Side-chain substitutions in a nanobody against a DUF3783 domain-containing protein

The target is a DUF3783 domain-containing protein from Eubacteriales.

Target sequence: MANNAHILLFHVESLKAAHIESLCKNLSIRTSRIKLADYSQKLAYLAGIPGFLREDTDYTGPEFPSEMMVFANMADMLDQFLSEYKKSGIPPIGLKAVITPHNIFWSAADLYEELFKEHQAFQKK

Starting nanobody, numbered sequentially along the chain: QVQLQESGGGLVQAGGSLRLSCTTSGRTSSILVISWFRQAPGEEREFVGAIILGNGRTYYADSVKGRFTISRDNAKNTFYLQMNSLKTEDTAVYYCAAFVAVSRNNPVDFDLYWGQGTQVTVSS

Folding the sequences together gives this model.
């Protein structure tokens, strides 16, 4: 059975990213470290969905204040991944999202803003 | 299952307009997104635009933004791609595609269904 699971990493420092990549390799999950210039690109492009080409506009805003991890095509693997991540001892990443038909055409920057707003709203309750 | 049939392709001069149609049938209540892609000879299939059925929002590739518009008919089974100010580089086979929920209980997972395509040729 082919596994198309894919995890996108934003603002994760190199050593931590390497540990996450090693965990993902053991689970047959693809990983991508997203470059700052690409934060304006559609999530569909960043996730490698066929037919989405890189657009000619570079992101010119600031680096995200915190790490973000984005999940594509995880199917049944998301719970397994989160469990293995917790067992691994790798420090947690607070902002996490799943790519959906609703957000797949958003830029990564727009997704970050929405996650940050949701995170702040949750803390006030 | 979901079936998609495109129509309305043809030959048009640069600067002209053309409207493509995509008629959906089958389990259409499971469709989350209708999108248009195109493929020129020798090139990869590329995204053109999409409409989210739940809220009506549209998205476009930068290369067509401002020139192409996606809309839905009153009967809700036909989707249109209005193409204005056509250029020779718009010449391609145009495909309608549907993002279909895999399960009612987990709509984050989806399958992609394709139509057969319709040829658009823009002459100079």
């Amino acid at each position: 059975m082919a596994n198309n699971a894919h995890i996108l990493l934003f603002h994760v420092e190199s050593l931590k990213a390497a540990h996450i990549e090693s965990l993902c390799k053991n689970l047959s999950i693809r990983t991508s470290r997203i470059k700052l210039a690409d934060y304006s690109q559609k999530l569909a492009y960043l996730a490698g969905i066929p037919g989405f080409l890189r657009e000619d506009t570079d992101y010119t805003g600031p680096e995200f204040p915190s790490e973000m991890m984005v999940f594509a095509n995880m199917a049944d693997m998301l719970d397994q991944f989160l469990s293995e991540y917790k067992k691994s001892g790798i420090p947690p990443i607070g902002l996490k999202a799943v790519i959906t038909p609703h957000n797949i055409f958003w830029s990564a920057a727009d997704l970050y803003e929405e996650l940050f707003k949701e995170h702040q709203a949750f803390q006030k309750k | 299952q979901v079936q998609l049939q495109e129509s309305g392709g043809g030959l048009v001069q640069a600067g002209g307009s053309l409207r493509l149609s995509c008629t959906t049938s089958g389990r259409t209540s499971s469709i989350l997104v209708i999108s248009w892609f195109r493929q020129a000879p020798g090139e990869e299939r590329e995204f053109v635009g999409a409409i989210i059925l739940g809220n009506g929002r549209t998205y476009y590739a930068d290369s067509v933004k401002g020139r192409f518009t996606i809309s839905r008919d009153n009967a809700k089974n036909t989707f249109y791609l209005q193409m204005n100010s056509l250029k020779t580089e718009d010449t391609a086979v145009y495909y309608c595609a549907a993002f279909v929920a895999v399960s009612r209980n987990n709509p984050v997972d989806f399958d992609l269904y394709w139509g057969q395509g319709t040829q658009v040729t823009v002459s100079s």

Every structure and binding effect described here is predicted by computation rather than measured.

1. With the starting nanobody as the reference, the first substitution is Y59→G in CDR2. Y59 lies against target F105 and W106 and hydrogen-bonds to the latter. Predicted affinity falls sharply. No reliable binding mode emerges, probably because glycine leaves both target rings uncovered.

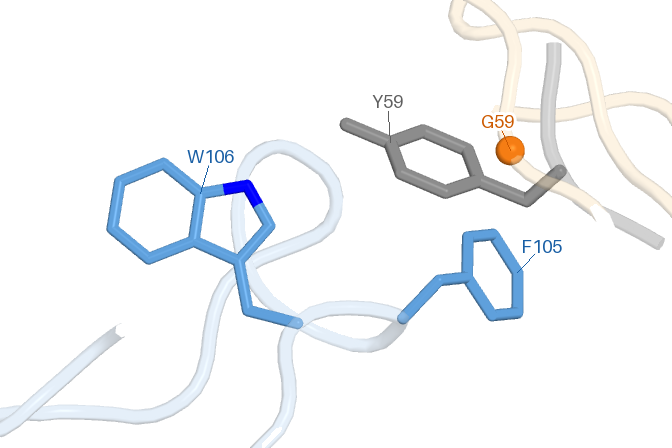
Y59→G near target F105 and W106, with the old side chain in gray, the new in orange and target residues in blue. The close-ups each come from a single predicted structure, whose polar contacts are dashed; only those that persist from model to model count as bonds in the text.

2. A50→I enlarges a CDR2 residue whose methyl group rests on target F105. The design is far inferior by the score. Its placement on the target is uncertain, and a branched side chain may simply not fit beside the ring.

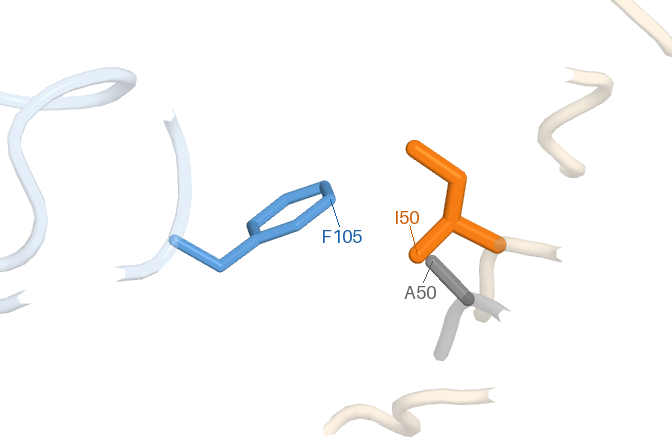
A50→I beside target F105.

3. P107→F and F110→I both alter CDR3, where P107 grazes target P101 and F110 contacts target P101 and I104. The modelled interface deteriorates severely, leaving no dependable complex. Either the loss of proline's rigidity or the altered packing at position 110 could be responsible.

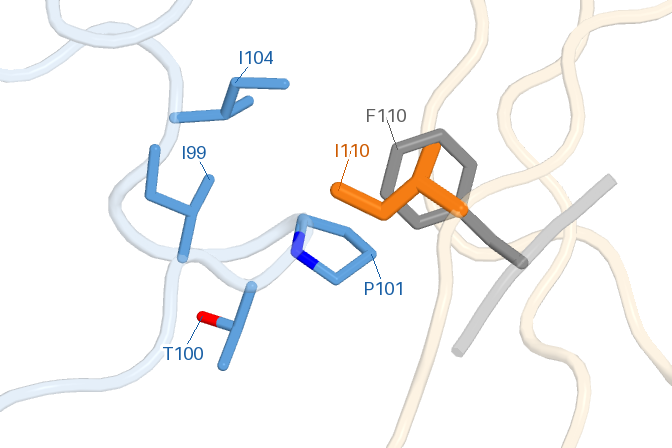
F110→I with target I99, T100, P101 and I104.

4. L32→V in CDR1 is paired with F110→P. Both original residues touch target P101, and F110 also meets I104. The pair is expected to reduce affinity greatly, and the nanobody cannot be placed with confidence. Proline may distort the CDR3 backbone, although its effect is not isolated.

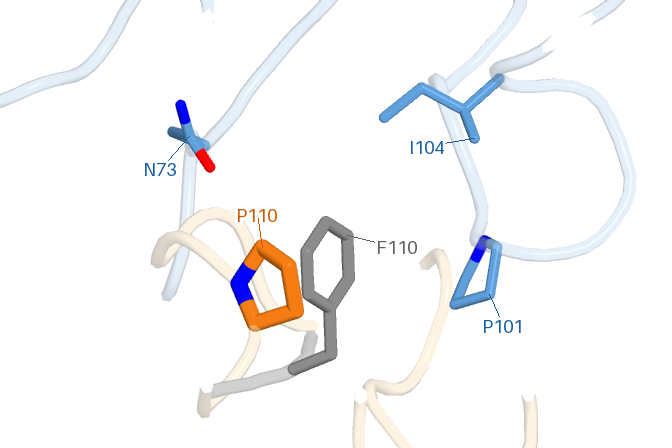
F110→P, overlaid on the reference pose, with target N73, P101 and I104.

5. Y59→F removes the hydroxyl from the ring that meets target F105 and W106, while V108→Q replaces a CDR3 residue lying against target V98 and T100. Predicted affinity is essentially unchanged, and the reference is retained. F59 keeps both aromatic contacts without the hydrogen bond, and Q108 keeps V98. Unless the substitutions offset each other, the ring at position 59 seems to matter more than its hydroxyl.

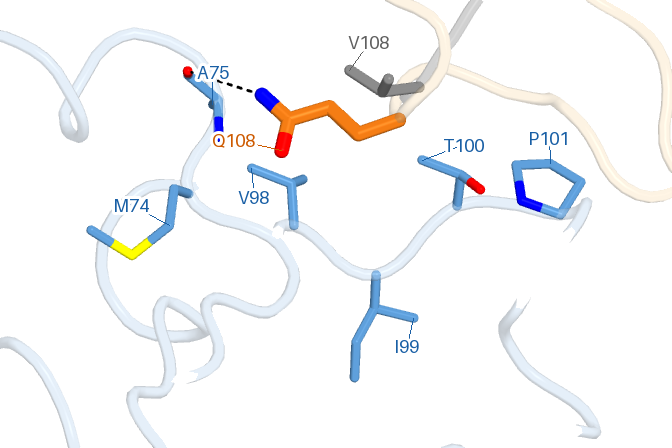
V108→Q near target V98, T100 and their neighbours.

6. A50→L places leucine where alanine meets target F105. Predicted affinity drops steeply, and no convincing complex forms. Since leucine and isoleucine branch differently yet fare alike, bulk is the likely obstacle.

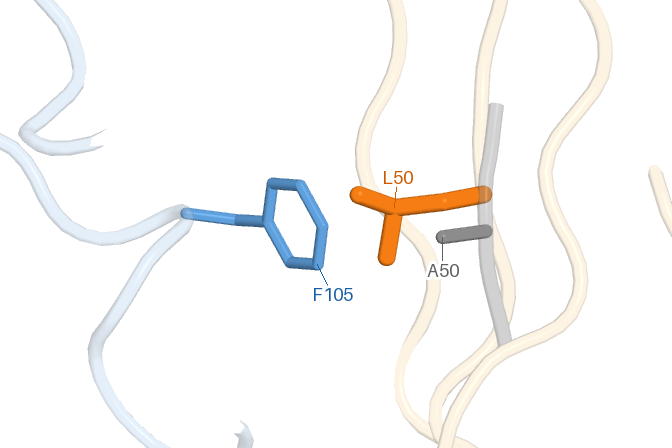
A50→L beside target F105.

7. V33→I lengthens a CDR1 residue touching target P101 and F105, and V108→N puts an amide where valine meets target V98 and T100. The modelled interface improves, and this design becomes the reference. Both new residues keep those partners. Elsewhere, nanobody I52 gains a contact with target H102 and nanobody N55 a hydrogen bond to it, while nanobody F99 leaves target F105. The gain may reflect closer seating of CDR2, but neither substitution can be credited alone.

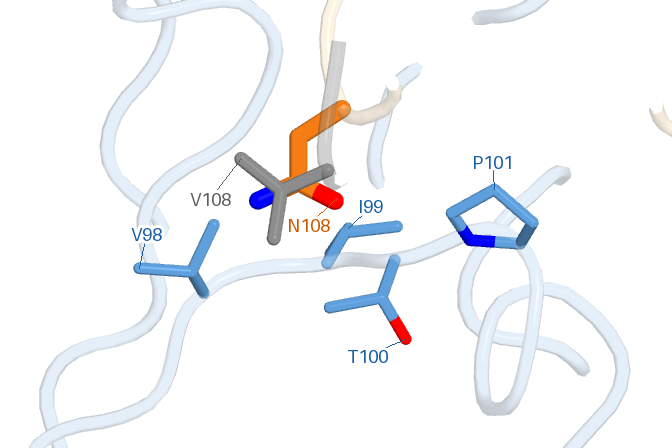
V108→N with target V98, I99, T100 and P101.

8. Y59→L replaces the ring against target F105 and W106, and D109→F replaces a CDR3 aspartate that touches target A75 and hydrogen-bonds to its backbone. By the score, the result is far inferior to the new reference. L59 reaches only F105, while F109 lies against target N73 and A75 without the hydrogen bond. Framework F47 loses its backbone hydrogen bond with target G51, and nanobody E46 and I52 part from target L53 and H102, respectively. Together the substitutions appear to unsettle a broad stretch of the interface.

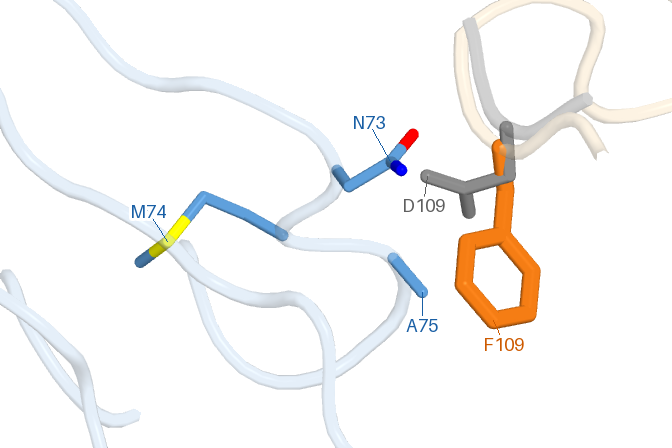
D109→F with target N73, M74 and A75.

9. Y59→M, made alone, offers target F105 and W106 a flexible side chain in place of the tyrosine they touch. This is expected to reduce affinity considerably. M59 retains F105 but not W106, and nanobody I52 and N55 both lose target H102. Hydrophobicity alone is apparently no substitute for a flat ring spanning both aromatics.

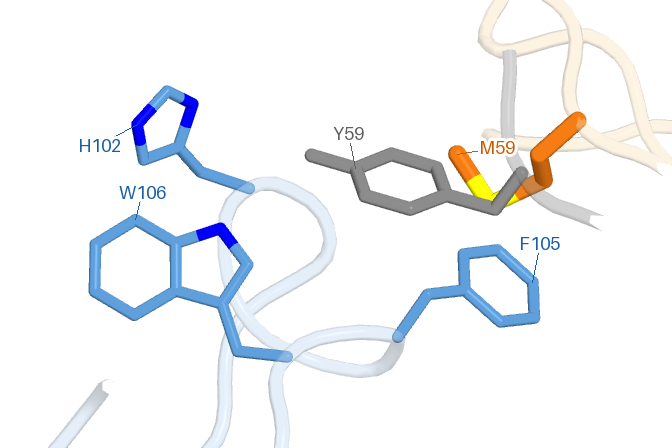
Y59→M near target H102, F105 and W106.

10. Y59→R exchanges the same partner of target F105 and W106 for a long, positively charged residue. Predicted affinity falls, though less than with methionine. R59 contacts only F105, and nanobody I52 loses target H102. Arginine's planar end may partly imitate a ring, but W106 is still left unengaged.

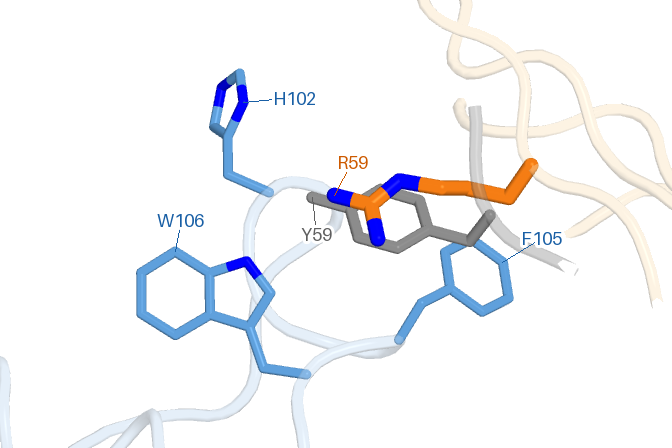
Y59→R near target H102, F105 and W106.

11. N108→T is combined with F110→Y. In the current reference, N108 touches target V98 and T100, and F110 sits against target I49 and I104. The modelled interface deteriorates. T108 keeps both partners, but Y110 keeps only I49, and nanobody I52 and F99 lose target H102 and F52, respectively. A hydroxyl may be unwelcome in this nonpolar patch, although threonine could also contribute.

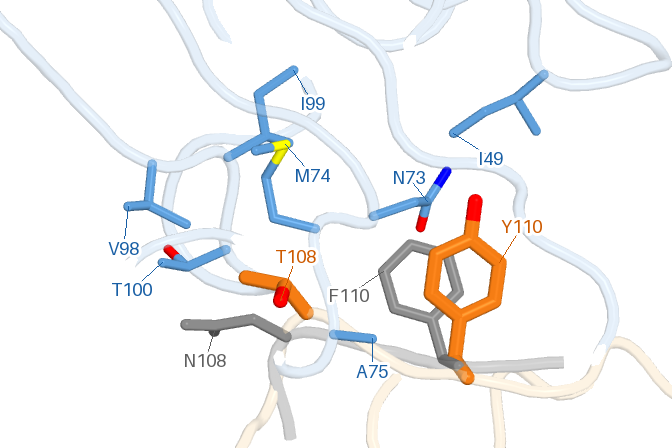
N108→T and F110→Y among target residues including I49, V98 and T100.

12. P107→I accompanies F110→Y, changing the proline that brushes target P101 and the ring that meets target I49 and I104. Predicted affinity falls sharply, with no trustworthy pose to inspect. Both designs that replace P107 end this way, suggesting that it shapes the loop, but both also alter position 110.

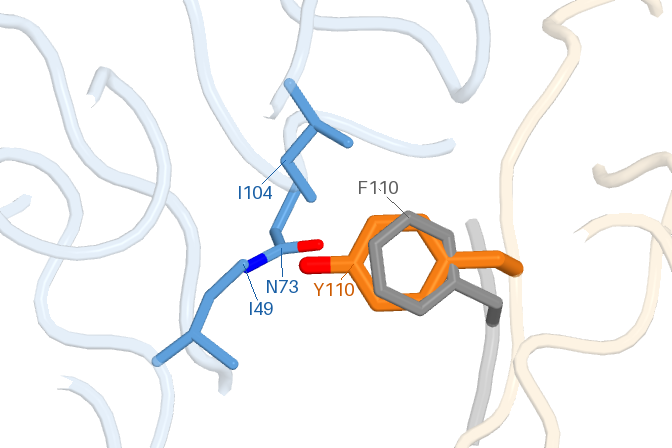
F110→Y with target I49, N73 and I104.

13. I33→L changes the branching of a residue against target P101 and F105, while I52→Y enlarges a CDR2 residue against target H102 and F105. The score marks this design as far inferior. L33 keeps only F105. Y52 touches all three target residues and hydrogen-bonds to the backbone of P101 and H102, but nanobody N55 loses its bond to H102 and nanobody Y59 loses target W106 altogether. The larger residue seems to gain contacts at its neighbours' expense.

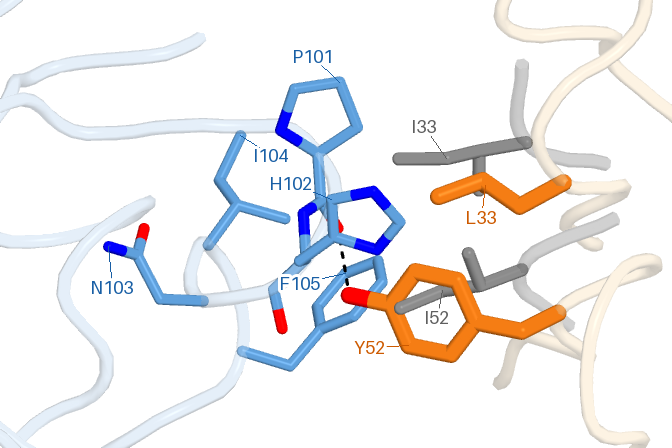
I52→Y and I33→L along target P101 to F105.

14. Y59→L and D109→L put leucines in place of the tyrosine on target F105 and W106 and the aspartate bonded to the backbone of target A75. The modelled interface deteriorates severely, and no binding mode is well defined. Neither leucine side chain can form a hydrogen bond, but losing the ring at position 59 might be enough to explain the result, so the cost at 109 remains unknown.

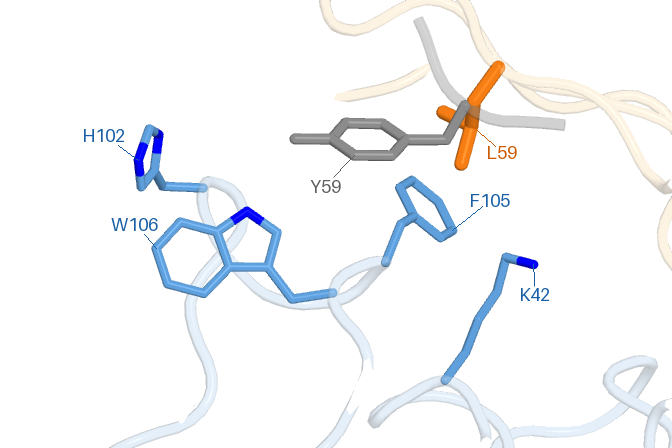
Y59→L with target K42, H102, F105 and W106.

15. I52→Y is now made alone, replacing the isoleucine that touches target H102 and F105. The design is inferior by the score. Y52 again bonds to the backbone of target P101 and H102, yet nanobody I33 loses P101, and nanobody N55 and Y59 lose their hydrogen bonds to the target. Crowding is the likely cause, and the steeper fall in design 13 implies that I33→L adds a penalty there.

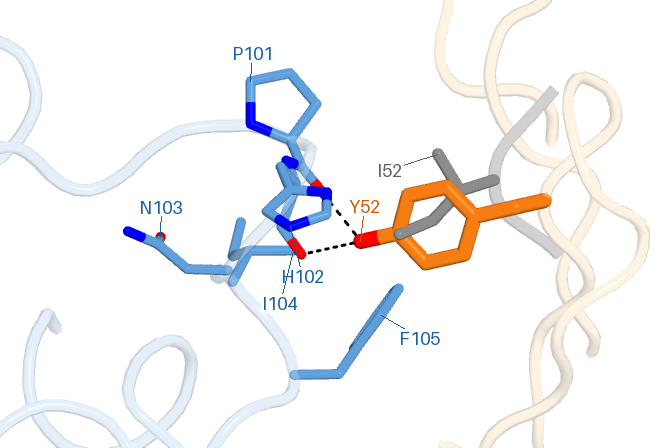
I52→Y along target P101 to F105.

16. F110→M swaps the ring against target I49 and I104 for an unbranched, nonpolar side chain. Predicted affinity rises, making this design the reference. M110 contacts target P101 instead. The contacts alone do not explain the gain, though flexible methionine may settle against the proline more easily than a rigid ring.

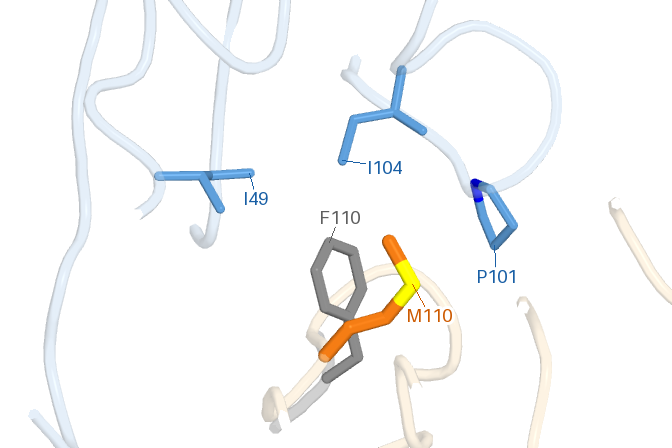
F110→M with target I49, P101 and I104.

17. L32→V shortens a residue touching target P101, and G54→D adds a carboxylate at a CDR2 position with no consistent target contact. The pair is expected to enhance affinity and is carried forward. V32 still meets P101, while D54 lies against target H102 and hydrogen-bonds to it in place of nanobody N55. A carboxylate plausibly suits histidine better than a neutral amide does, although the two substitutions are not separated. The tolerance of V32 here also points to F110→P as the likelier problem in design 4.

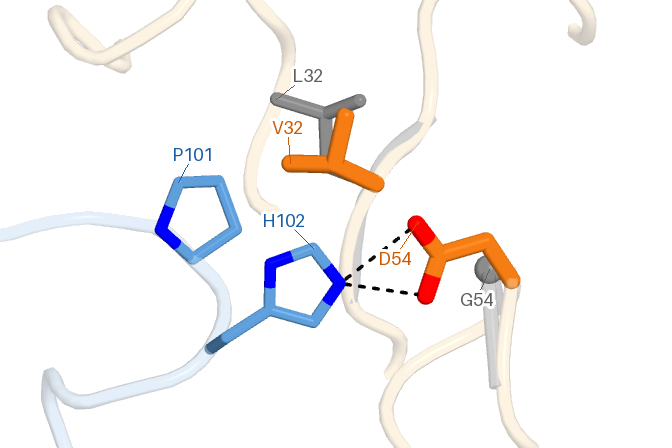
L32→V and G54→D with target P101 and H102.

Design 17 is the best of the series and is far superior to the starting nanobody by the score. It carries L32→V, V33→I, G54→D, V108→N and F110→M, and its interface is predicted with confidence.

Final sequence: QVQLQESGGGLVQAGGSLRLSCTTSGRTSSIVIISWFRQAPGEEREFVGAIILDNGRTYYADSVKGRFTISRDNAKNTFYLQMNSLKTEDTAVYYCAAFVAVSRNNPNDMDLYWGQGTQVTVSS

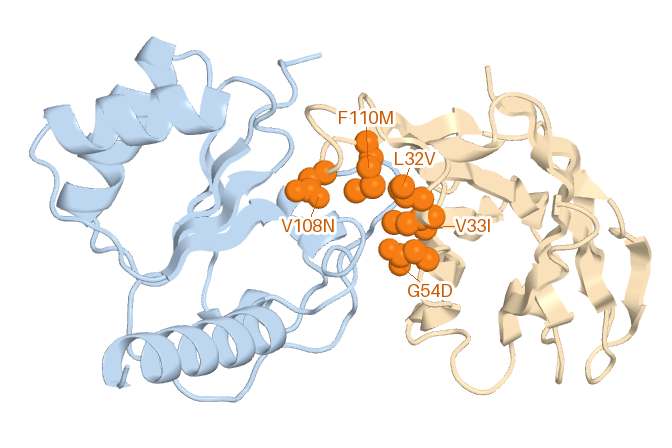
The whole final complex, with the target in pale blue, the nanobody in pale orange and side chains that differ from the start as orange spheres.

The predictions favor a binder that fits closely around the target loop bearing P101, H102, F105 and W106. On the nanobody, this means an aromatic ring at position 59 to span F105 and W106, a small residue at 50, and isoleucines at 33 and 52. Methionine at 110 is favored against target P101, as is the combination of valine at 32 with an aspartate at 54 that bonds to target H102.

Around this core, the best model places framework F37 and F47 on target G51 and F52, nanobody N108 on target V98 and T100, and nanobody N106 and D109 in hydrogen bonds with target D76 and the A75 backbone, respectively. None of these is tested alone. The predictions disfavor nonaromatic residues at 59, added bulk at 50 and tyrosine at 52, even though that tyrosine makes new hydrogen bonds. Less certainly, because the evidence comes from paired substitutions, they also disfavor leucine at 33, the replacement of P107, and proline, isoleucine or tyrosine at 110.